The target was a DUF2116 family Zn-ribbon domain-containing protein from Prolixibacteraceae.

Target sequence: MEERKCLECGEQLRGRADQKFCSDACRNAYNNKKMSGSTNYIRKINRILKKNYTILKELNYNDKTTTYKNALMKQGFNFNHFTHIYKTRNGRIYYFCYDQGFSVLENDKYLLVRKEGLVGSI

Starting antibody Fv, numbered sequentially along each chain: VH: EVQLVESGGGLVQPGGSLRLSCAASGFTFDLYDMHWVRQAPGKGLEWVAEFDGDIGLAYYADSVKGRFTISADTSKNTAYLQMNSLRAEDTAVYYCARGMEQKNKNSDYGGLEYWGQGTLVTVSS VL: DIQMTQSPSSLSASVGDRVTITCRASQSIIDDLAWYQQKPGKAPKLLIYSASTLLSGVPSRFSGSRSGTDFTLTISSLQPEDFATYYCQQDKKFPYTFGQGTKVEIK

Computed backbone of the complex, before any changes:
């Protein structure tokens, strides 16, 4: 006879073959742990994106400027996280954290832009 | 051959409106930065506005923001400067200018390589 | 805004003279500076971009250099056609401010 165990506490299950939890308390704890992990990950990424946004906005307070990679690095900019990209007809790629974007240029130069129409209820 | 021809200047009363045109030839308009620069009589150069056709963004000097609007019609290869709520201090020769040719999608050379001959706007009672 | 301070505001010189015009940025613009020549009644003409790069077709007597936030336009041997007003412009970030100009006149 194969042993069936609660997914949360590991106690032996005695009910129906499709039963996964020994009680409502274990089911709720299991589901809450699962939701809490996903929420923490989303919050972590949102903090990275908000920090990136703030860095870009402070460097680009006039909505267009050029800078170098080390200015972004000194502020703790994360080059691996952005909300979306925009590829132009000339093939230039802009990476956006919300309405604050950048394009990578020659010689570690970065063009910073602000593009309206992405600001709103996100 | 690259050419820029401004038109639409003239005499206008304070509070009035005027639309300047910059007809371009010899290049594809929507691939270049287009600028408006003005020069008051006997004075220096003042940057007014830029249109970046590649990403479709416009930028304005604080002195004209909210009053002036830059736009483009790619089918006519023409840029426009709509000037509203004109003031005496807007009196100037208005030049349109084209930014530098870029070597590739990653280059960002500055400088206004080609200029029109200008059109005079006079704002006076 | 980045302020661009040109000096001198005017100068007198003779054909053959070495002429130096300076432009100081109020903050770092790295090499994002252009030099223009303007003759009376004419549009400005680009001479130099990226602080030191001579535009194709501009005579080799013109040169540009940078030391920190100080930029220099040099005309090694002034010619009759070089009597004009010269402007610097920063293009690092908008508003792309010009210097107030330097008028080069016949002595």
């Amino acid at each position: 006879m194969e042993e069936r165990k609660c997914l949360e506490c590991g106690e032996q299950l005695r009910g129906r073959a499709d039963q996964k939890f020994c009680s409502d308390a274990c089911r709720n704890a299991y589901n809450n742990k699962k939701m809490s992990g996903s929420t923490n990950y989303i919050r972590k990424i949102n903090r990275i994106l908000k920090k990136n946004y703030t860095i870009l906005k402070e460097l680009n307070y006039n909505d267009k400027t050029t800078t170098y990679k080390n200015a972004l690095m000194k502020q703790g900019f994360n080059f691996n996280h952005f909300t979306h990209i925009y590829k132009t007809r000339n093939g230039r790629i802009y990476y956006f954290c919300y309405d604050q974007g950048f394009s990578v240029l020659e010689n570690d130069k970065y063009l910073l832009v602000r593009k309206e129409g992405l600001v709103g209820s996100i | 051959e690259v050419q820029l021809v401004e038109s639409g200047g003239g005499l206008v009363q304070p509070g009035g409106s005027l639309r300047l045109s910059c007809a371009a030839s010899g290049f594809t308009f929507d691939l270049y930065d287009m600028h408006w620069v003005r020069q008051a009589p006997g004075k220096g150069l003042e940057w007014v506005a830029e249109f970046d056709g590649d990403i479709g963004l416009a930028y304005y000097a604080d002195s004209v923001k909210g009053r002036f609007t830059i736009s483009a019609d790619t089918s006519k290869n023409t840029a426009y400067l709509q000037m509203n709520s004109l003031r005496a201090e807007d009196t100037a020769v208005y030049y349109c200018a084209r930014g530098m040719e870029q070597k590739n999608k990653n280059s960002d050379y500055g400088g206004l390589e080609y200029w029109g001959q200008g059109t005079l706007v006079t704002v006076s009672s | 805004d980045i302020q661009m301070t040109q000096s001198p505001s005017s100068l007198s010189a003779s054909v053959g003279d070495r002429v130096t015009i300076t432009c100081r940025a109020s903050q770092s613009i790295i090499d994002d500076l252009a030099w223009y020549q303007q003759k009376p009644g004419k549009a400005p003409k680009l001479l130099i971009y990226s602080a030191s790069t001579l535009l194709s077709g501009v005579p080799s007597r013109f040169s540009g250099s940078r030391s920190g936030t100080d930029f220099t336009l040099t005309i090694s041997s002034l010619q009759p056609e070089d009597f004009a007003t010269y402007y610097c412009q920063q293009d690092k970030k908008f508003p792309y401010t010009f210097g107030q100009g330097t008028k080069v006149e016949i002595k």

All structures and effects on binding were computed rather than measured.

## Candidate 1

The first candidate carried light-chain K93->Q + F94->V. K93 had hydrogen-bonded to target Y61 and rested against Y61 and T65, while F94 lay against target N62 and D63, its backbone bonded to N62.

The pair was predicted to be advantageous and became the running best. Q93 kept the Y61 bond and T65 contact. V94 retained the phenylalanine's contacts and added packing and a backbone-to-backbone hydrogen bond with target K64. The smaller side chain may have let the backbones approach, although neither change was tested alone.

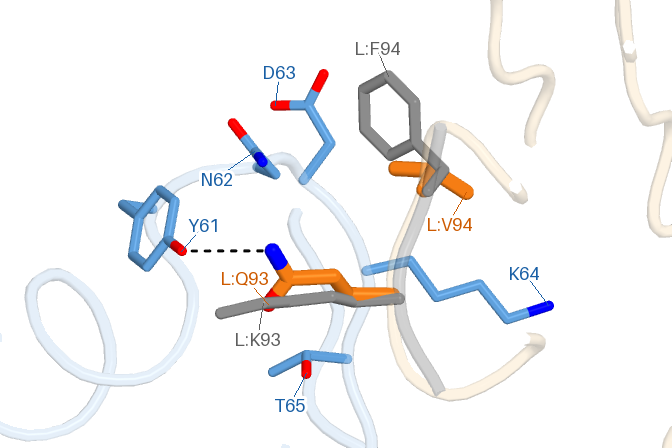
Light-chain K93->Q + F94->V beside target Y61 to T65, with old side chains gray, new ones orange and target residues blue. Throughout, dashed lines are the polar contacts of just the one model drawn; some don't hold up in repeat predictions, and the text doesn't count them.

## Candidate 2

Next came heavy-chain K103->S + light-chain V94->I. K103 had no lasting target contact, whereas V94 touched target N62, D63 and K64.

The combination was predicted to be damaging and was dropped. S103 only grazed target R92, and I94 lost the D63 contact and the backbone bond to K64, suggesting little room for a side chain larger than valine.

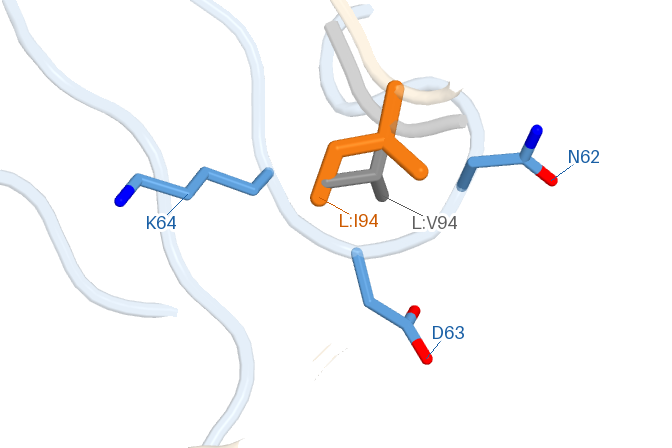
Light-chain V94->I beside target N62, D63 and K64.

## Candidate 3

Heavy-chain D33->E + light-chain Y96->N altered the surroundings of target K64, which D33 had brushed and Y96 had hydrogen-bonded.

These changes were predicted to be tolerated, and the running best stood. The longer E33 formed a salt bridge with K64, while N96 lost steady contact. One polar interaction may simply have replaced another.

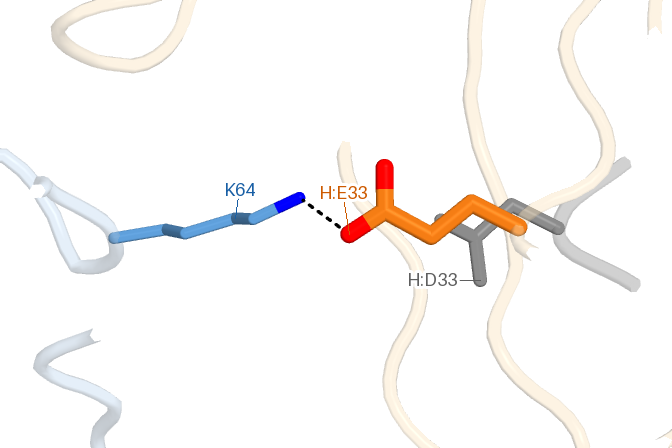
Heavy-chain D33->E beside target K64.

## Candidate 4

In light-chain I30->L + D32->N, the original isoleucine had leaned on target Y68 and K109, and the aspartate had formed a salt bridge with K109.

Predicted to be advantageous, both changes entered the running best. L30 extended its packing to target T66 and T67, and N32 held K109 through a hydrogen bond. Heavy-chain D108 switched its salt bridge from target R92 to K109. Leucine's different branching probably fitted this strand better, though the rearrangement around the lysine could also have contributed.

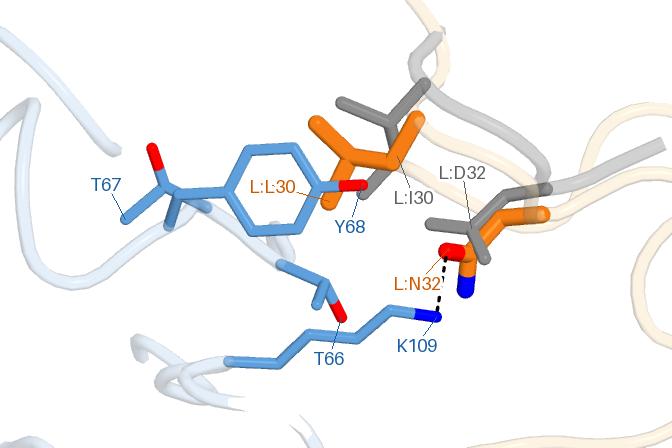
Light-chain I30->L + D32->N beside target T66, T67, Y68 and K109.

## Candidate 5

This candidate combined heavy-chain D54->N + light-chain Y96->L. D54 had packed against and hydrogen-bonded to target T88 and N90; Y96 by now scarcely reached target K64.

The pair was predicted to be tolerated but was not retained. N54 gave up the aspartate's bonds, stayed against T88 and bonded through its backbone to target Y86. L96 made no persistent contact. The new bond, and fresh packing of heavy-chain I55 against target F96, may have offset the losses.

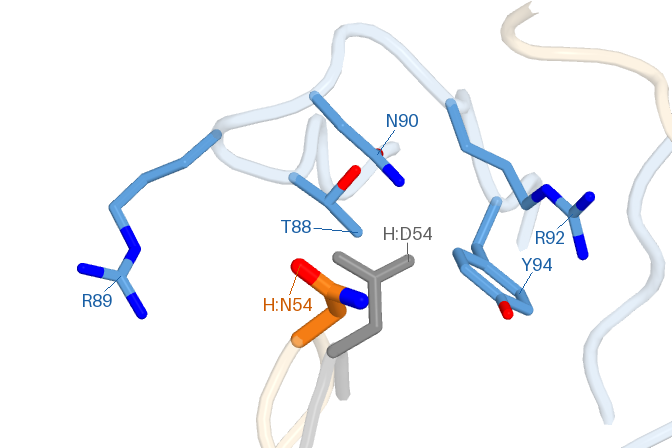
Heavy-chain D54->N near target T88, R89 and N90.

## Candidate 6

Heavy-chain L57->V + light-chain L30->W replaced two leucines, the first lying against target K115 and the second across target T66, T67, Y68 and K109.

The predicted effect was damaging, so both leucines stayed. V57 still touched K115, but W30 reached only T67 and Y68. The bulky indole seemed the likelier cause, perhaps being unable to settle between T66 and K109.

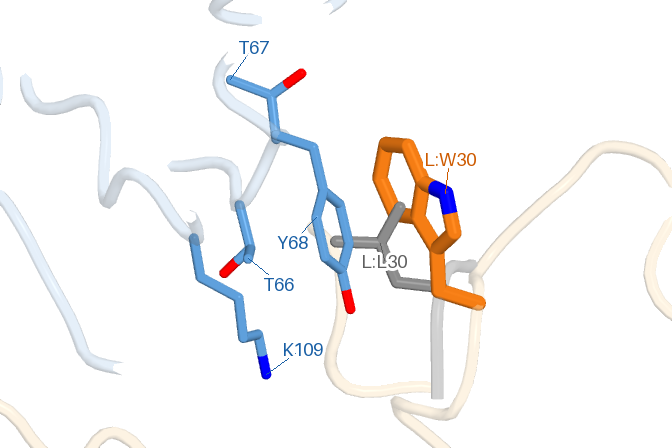
Light-chain L30->W beside target T66, T67, Y68 and K109.

## Candidate 7

Heavy-chain L57->Q + light-chain V94->T introduced polar groups where L57 had touched target K115 and V94 had packed against target N62 and K64.

This candidate was predicted to be tolerated, without displacing the running best. Q57 kept its packing and bonded to the backbone of target R114. T94 traded packing for a further hydrogen bond to N62 and preserved the backbone bond to K64, plausibly because threonine resembles valine in shape.

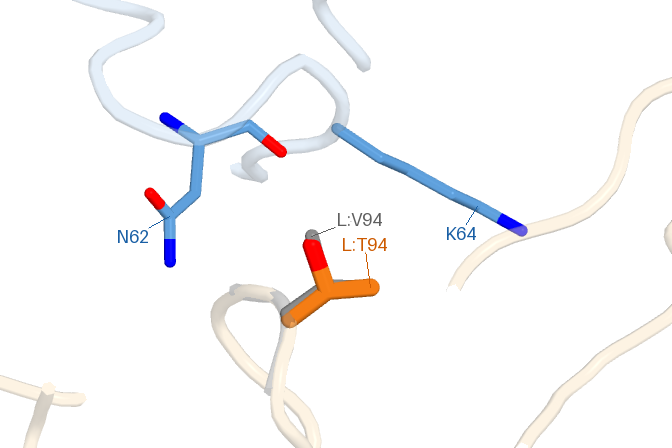
Light-chain V94->T beside target N62 and K64.

## Candidate 8

The next changes were heavy-chain D54->H + light-chain L30->Q. D54 had bonded to target T88 and N90, and L30 had covered target T66 to Y68 and K109.

Together they were predicted to be severely damaging and were discarded. H54 kept its packing but lost the hydrogen bonds, while Q30 touched only Y68. Target K109 also lost its salt bridges to heavy-chain D108 and light-chain D31. Disturbing separate patches at once may explain the size of the effect.

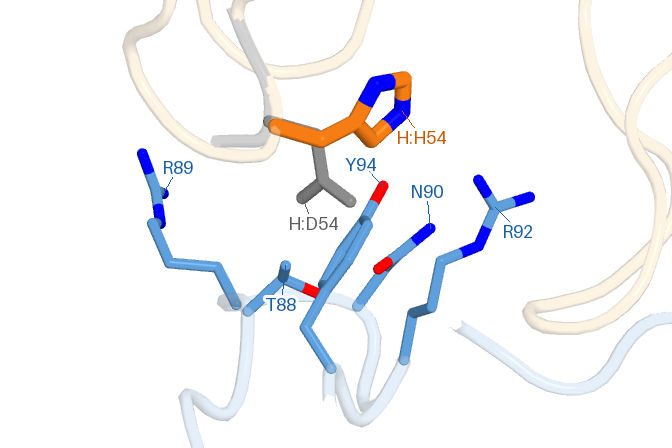
Heavy-chain D54->H near target T88, R89 and N90.

## Candidate 9

Heavy-chain L31->V + light-chain L30->H followed. L31 had rested on target N90 and bonded to it through its backbone; L30 had spanned target T66 to Y68 and K109.

The running best was kept, as this pair was predicted to be damaging. V31 fell out of steady contact, H30 retained only Y68, and light-chain N32 lost its bond to K109. Like tryptophan and glutamine, histidine apparently could not reproduce leucine's fit, although the loss at N90 may also have mattered.

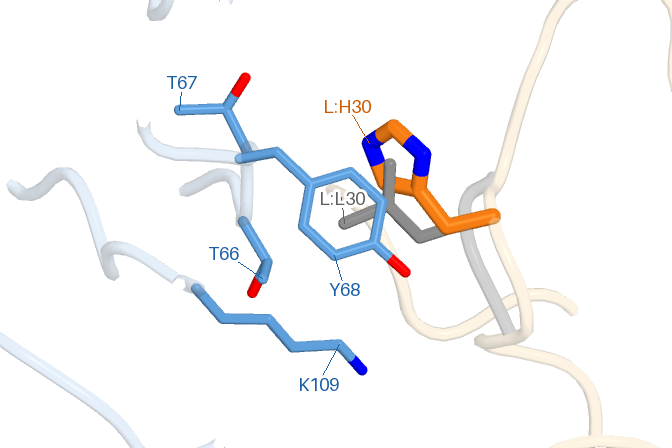
Light-chain L30->H beside target T66, T67, Y68 and K109.

## Candidate 10

Before heavy-chain Y59->K + N106->Y, the tyrosine had lain against target D63 and K64, and the asparagine had touched target L105 while pairing backbones with E106.

The changes were predicted to be strongly damaging and were not kept. Y106 preserved the asparagine's contacts, but K59 lost K64, possibly through repulsion between like charges. Light-chain contacts with target T65, T66 and K109 also thinned, suggesting a wider shift.

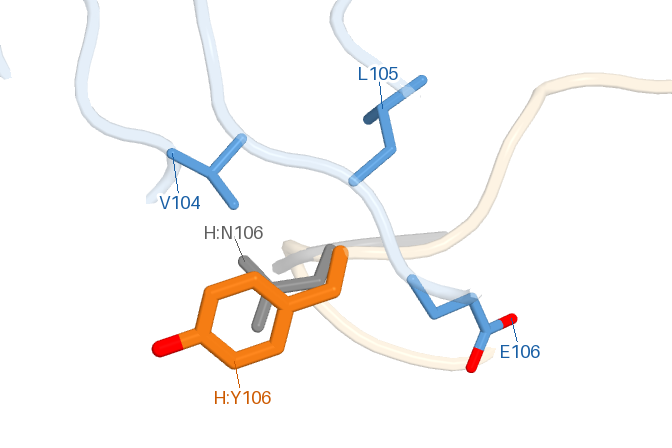
Heavy-chain N106->Y beside target V104, L105 and E106.

## Candidate 11

Light-chain Q93->Y + V94->N revisited CDR-L3. In the running best, Q93 touched and hydrogen-bonded to target T65, while V94 packed against target N62 and K64 and bonded to each through its backbone.

This pair, predicted to be highly damaging, was set aside. Y93 lay against target Y61 and T65 without a hydrogen bond. N94 bonded to N62 but lost the packing and the backbone bond to K64, again suggesting that this backbone pairing mattered.

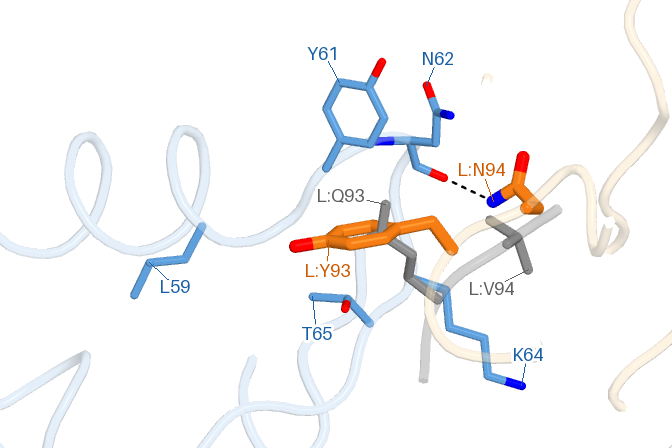
Light-chain Q93->Y + V94->N near target Y61, N62, K64 and T65.

## Candidate 12

Heavy-chain K105->S + light-chain N32->D shortened a lysine and restored the starting aspartate. K105 had touched target G91, its backbone bonded to R92, and N32 had hydrogen-bonded to target K109.

The result was predicted to be damaging, and neither change was adopted. S105 kept the lysine's contacts and added packing against R92, while D32 regained its salt bridge. Heavy-chain Q102 lost its bond to R92, but the contacts offered no clear explanation.

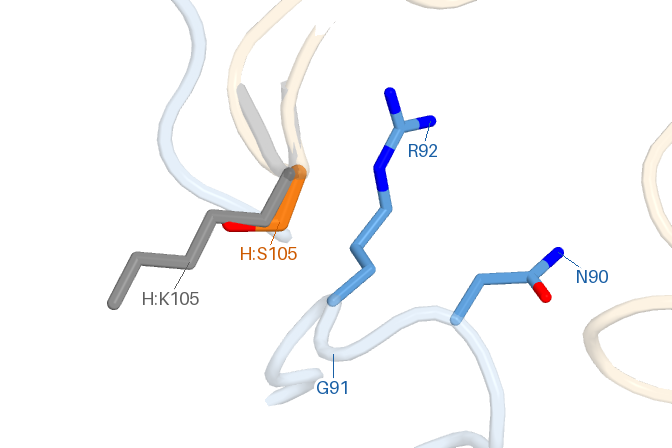
Heavy-chain K105->S beside target N90, G91 and R92.

## Candidate 13

Heavy-chain N104->S + N106->R lay within CDR-H3. N104 had hydrogen-bonded to target E106, while N106 touched target L105 and paired backbones with E106.

Predicted to be tolerated, the changes left the running best in place. Those contacts survived, and R106 also reached target V104. Asparagine, tyrosine and arginine had all kept the backbone bond, which thus seemed indifferent to the side chain.

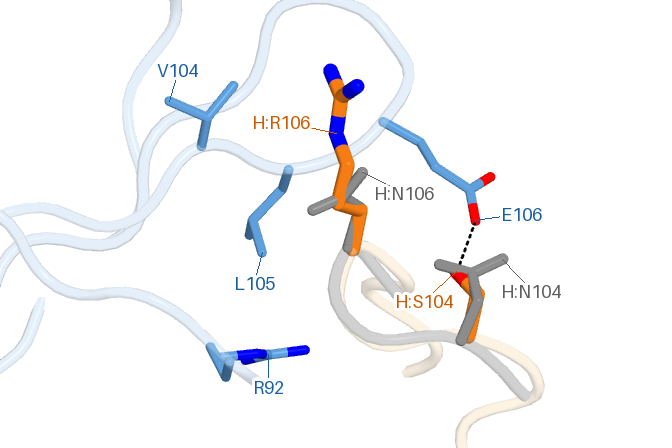
Heavy-chain N104->S + N106->R near target R92, V104, L105 and E106.

## Candidate 14

In heavy-chain L31->T + light-chain Y96->D, the leucine had contacted target N90 through packing and a backbone bond, and the tyrosine had skimmed target K64.

The combination was predicted to be tolerated and was not carried forward. T31 maintained the hold on N90, whereas D96 found no stable partner. All three replacements of Y96 had now appeared in neutral candidates, implying that it contributed little.

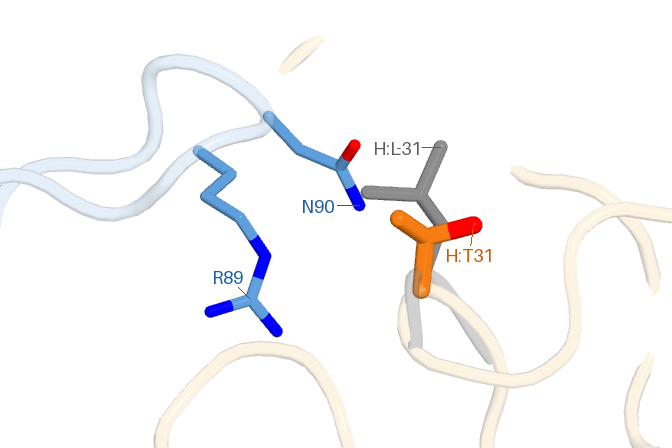
Heavy-chain L31->T beside target R89 and N90.

## Candidate 15

Heavy-chain D52->Q + Y59->R replaced an aspartate salt-bridged to target K64 and a tyrosine resting on target D63 and K64.

The pair was predicted to be severely damaging and was rejected. Q52 touched K64 without the salt bridge, R59 made only glancing contacts, and heavy-chain D54 lost bonds to target T88 and the N90 backbone. Although heavy-chain D33 gained a salt bridge to K64, removing an acid and adding a base beside that lysine was probably unfavourable.

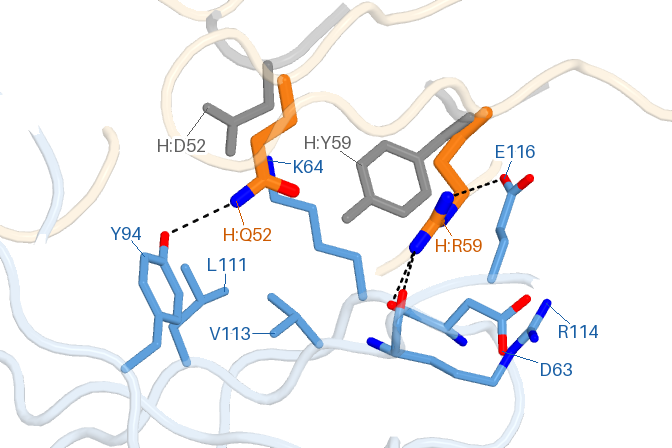
Heavy-chain D52->Q + Y59->R near target D63, K64 and Y94.

## The resulting design

Candidate 4 was the overall best. It carried light-chain I30->L + D32->N + K93->Q + F94->V and was predicted to be far better than the starting design, with a confidently modelled interface.

Final sequence: VH: EVQLVESGGGLVQPGGSLRLSCAASGFTFDLYDMHWVRQAPGKGLEWVAEFDGDIGLAYYADSVKGRFTISADTSKNTAYLQMNSLRAEDTAVYYCARGMEQKNKNSDYGGLEYWGQGTLVTVSS VL: DIQMTQSPSSLSASVGDRVTITCRASQSILDNLAWYQQKPGKAPKLLIYSASTLLSGVPSRFSGSRSGTDFTLTISSLQPEDFATYYCQQDKQVPYTFGQGTKVEIK

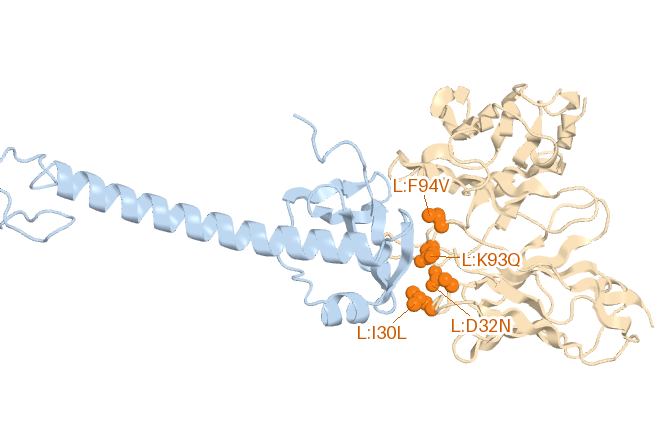
The final complex, with the target pale blue, the binder pale orange and side chains that differ from the start as orange spheres.

The predictions favoured a light chain fitted closely to the target strand from K64 to Y68. This meant leucine at position 30 and a small branched residue, valine or threonine, at 94, where the backbone paired with K64. Light-chain K92 and Q93 added hydrogen bonds along the same strand.

They also favoured acidic and polar partners for the target's lysines: heavy-chain E50 and D52, alongside aromatic Y59, for K64, and heavy-chain D108 with light-chain D31 and N32 for K109. Aspartate or asparagine suited heavy-chain position 54 near target T88, while heavy-chain 57 and 104 and light-chain 96 appeared more permissive.

The predictions argued against aromatic or polar residues at light-chain 30, asparagine or bulkier residues at light-chain 94, histidine at heavy-chain 54, and positive charge at heavy-chain 59 or loss of the acid at 52. Because every change was tested with a partner, each of these preferences remained an inference.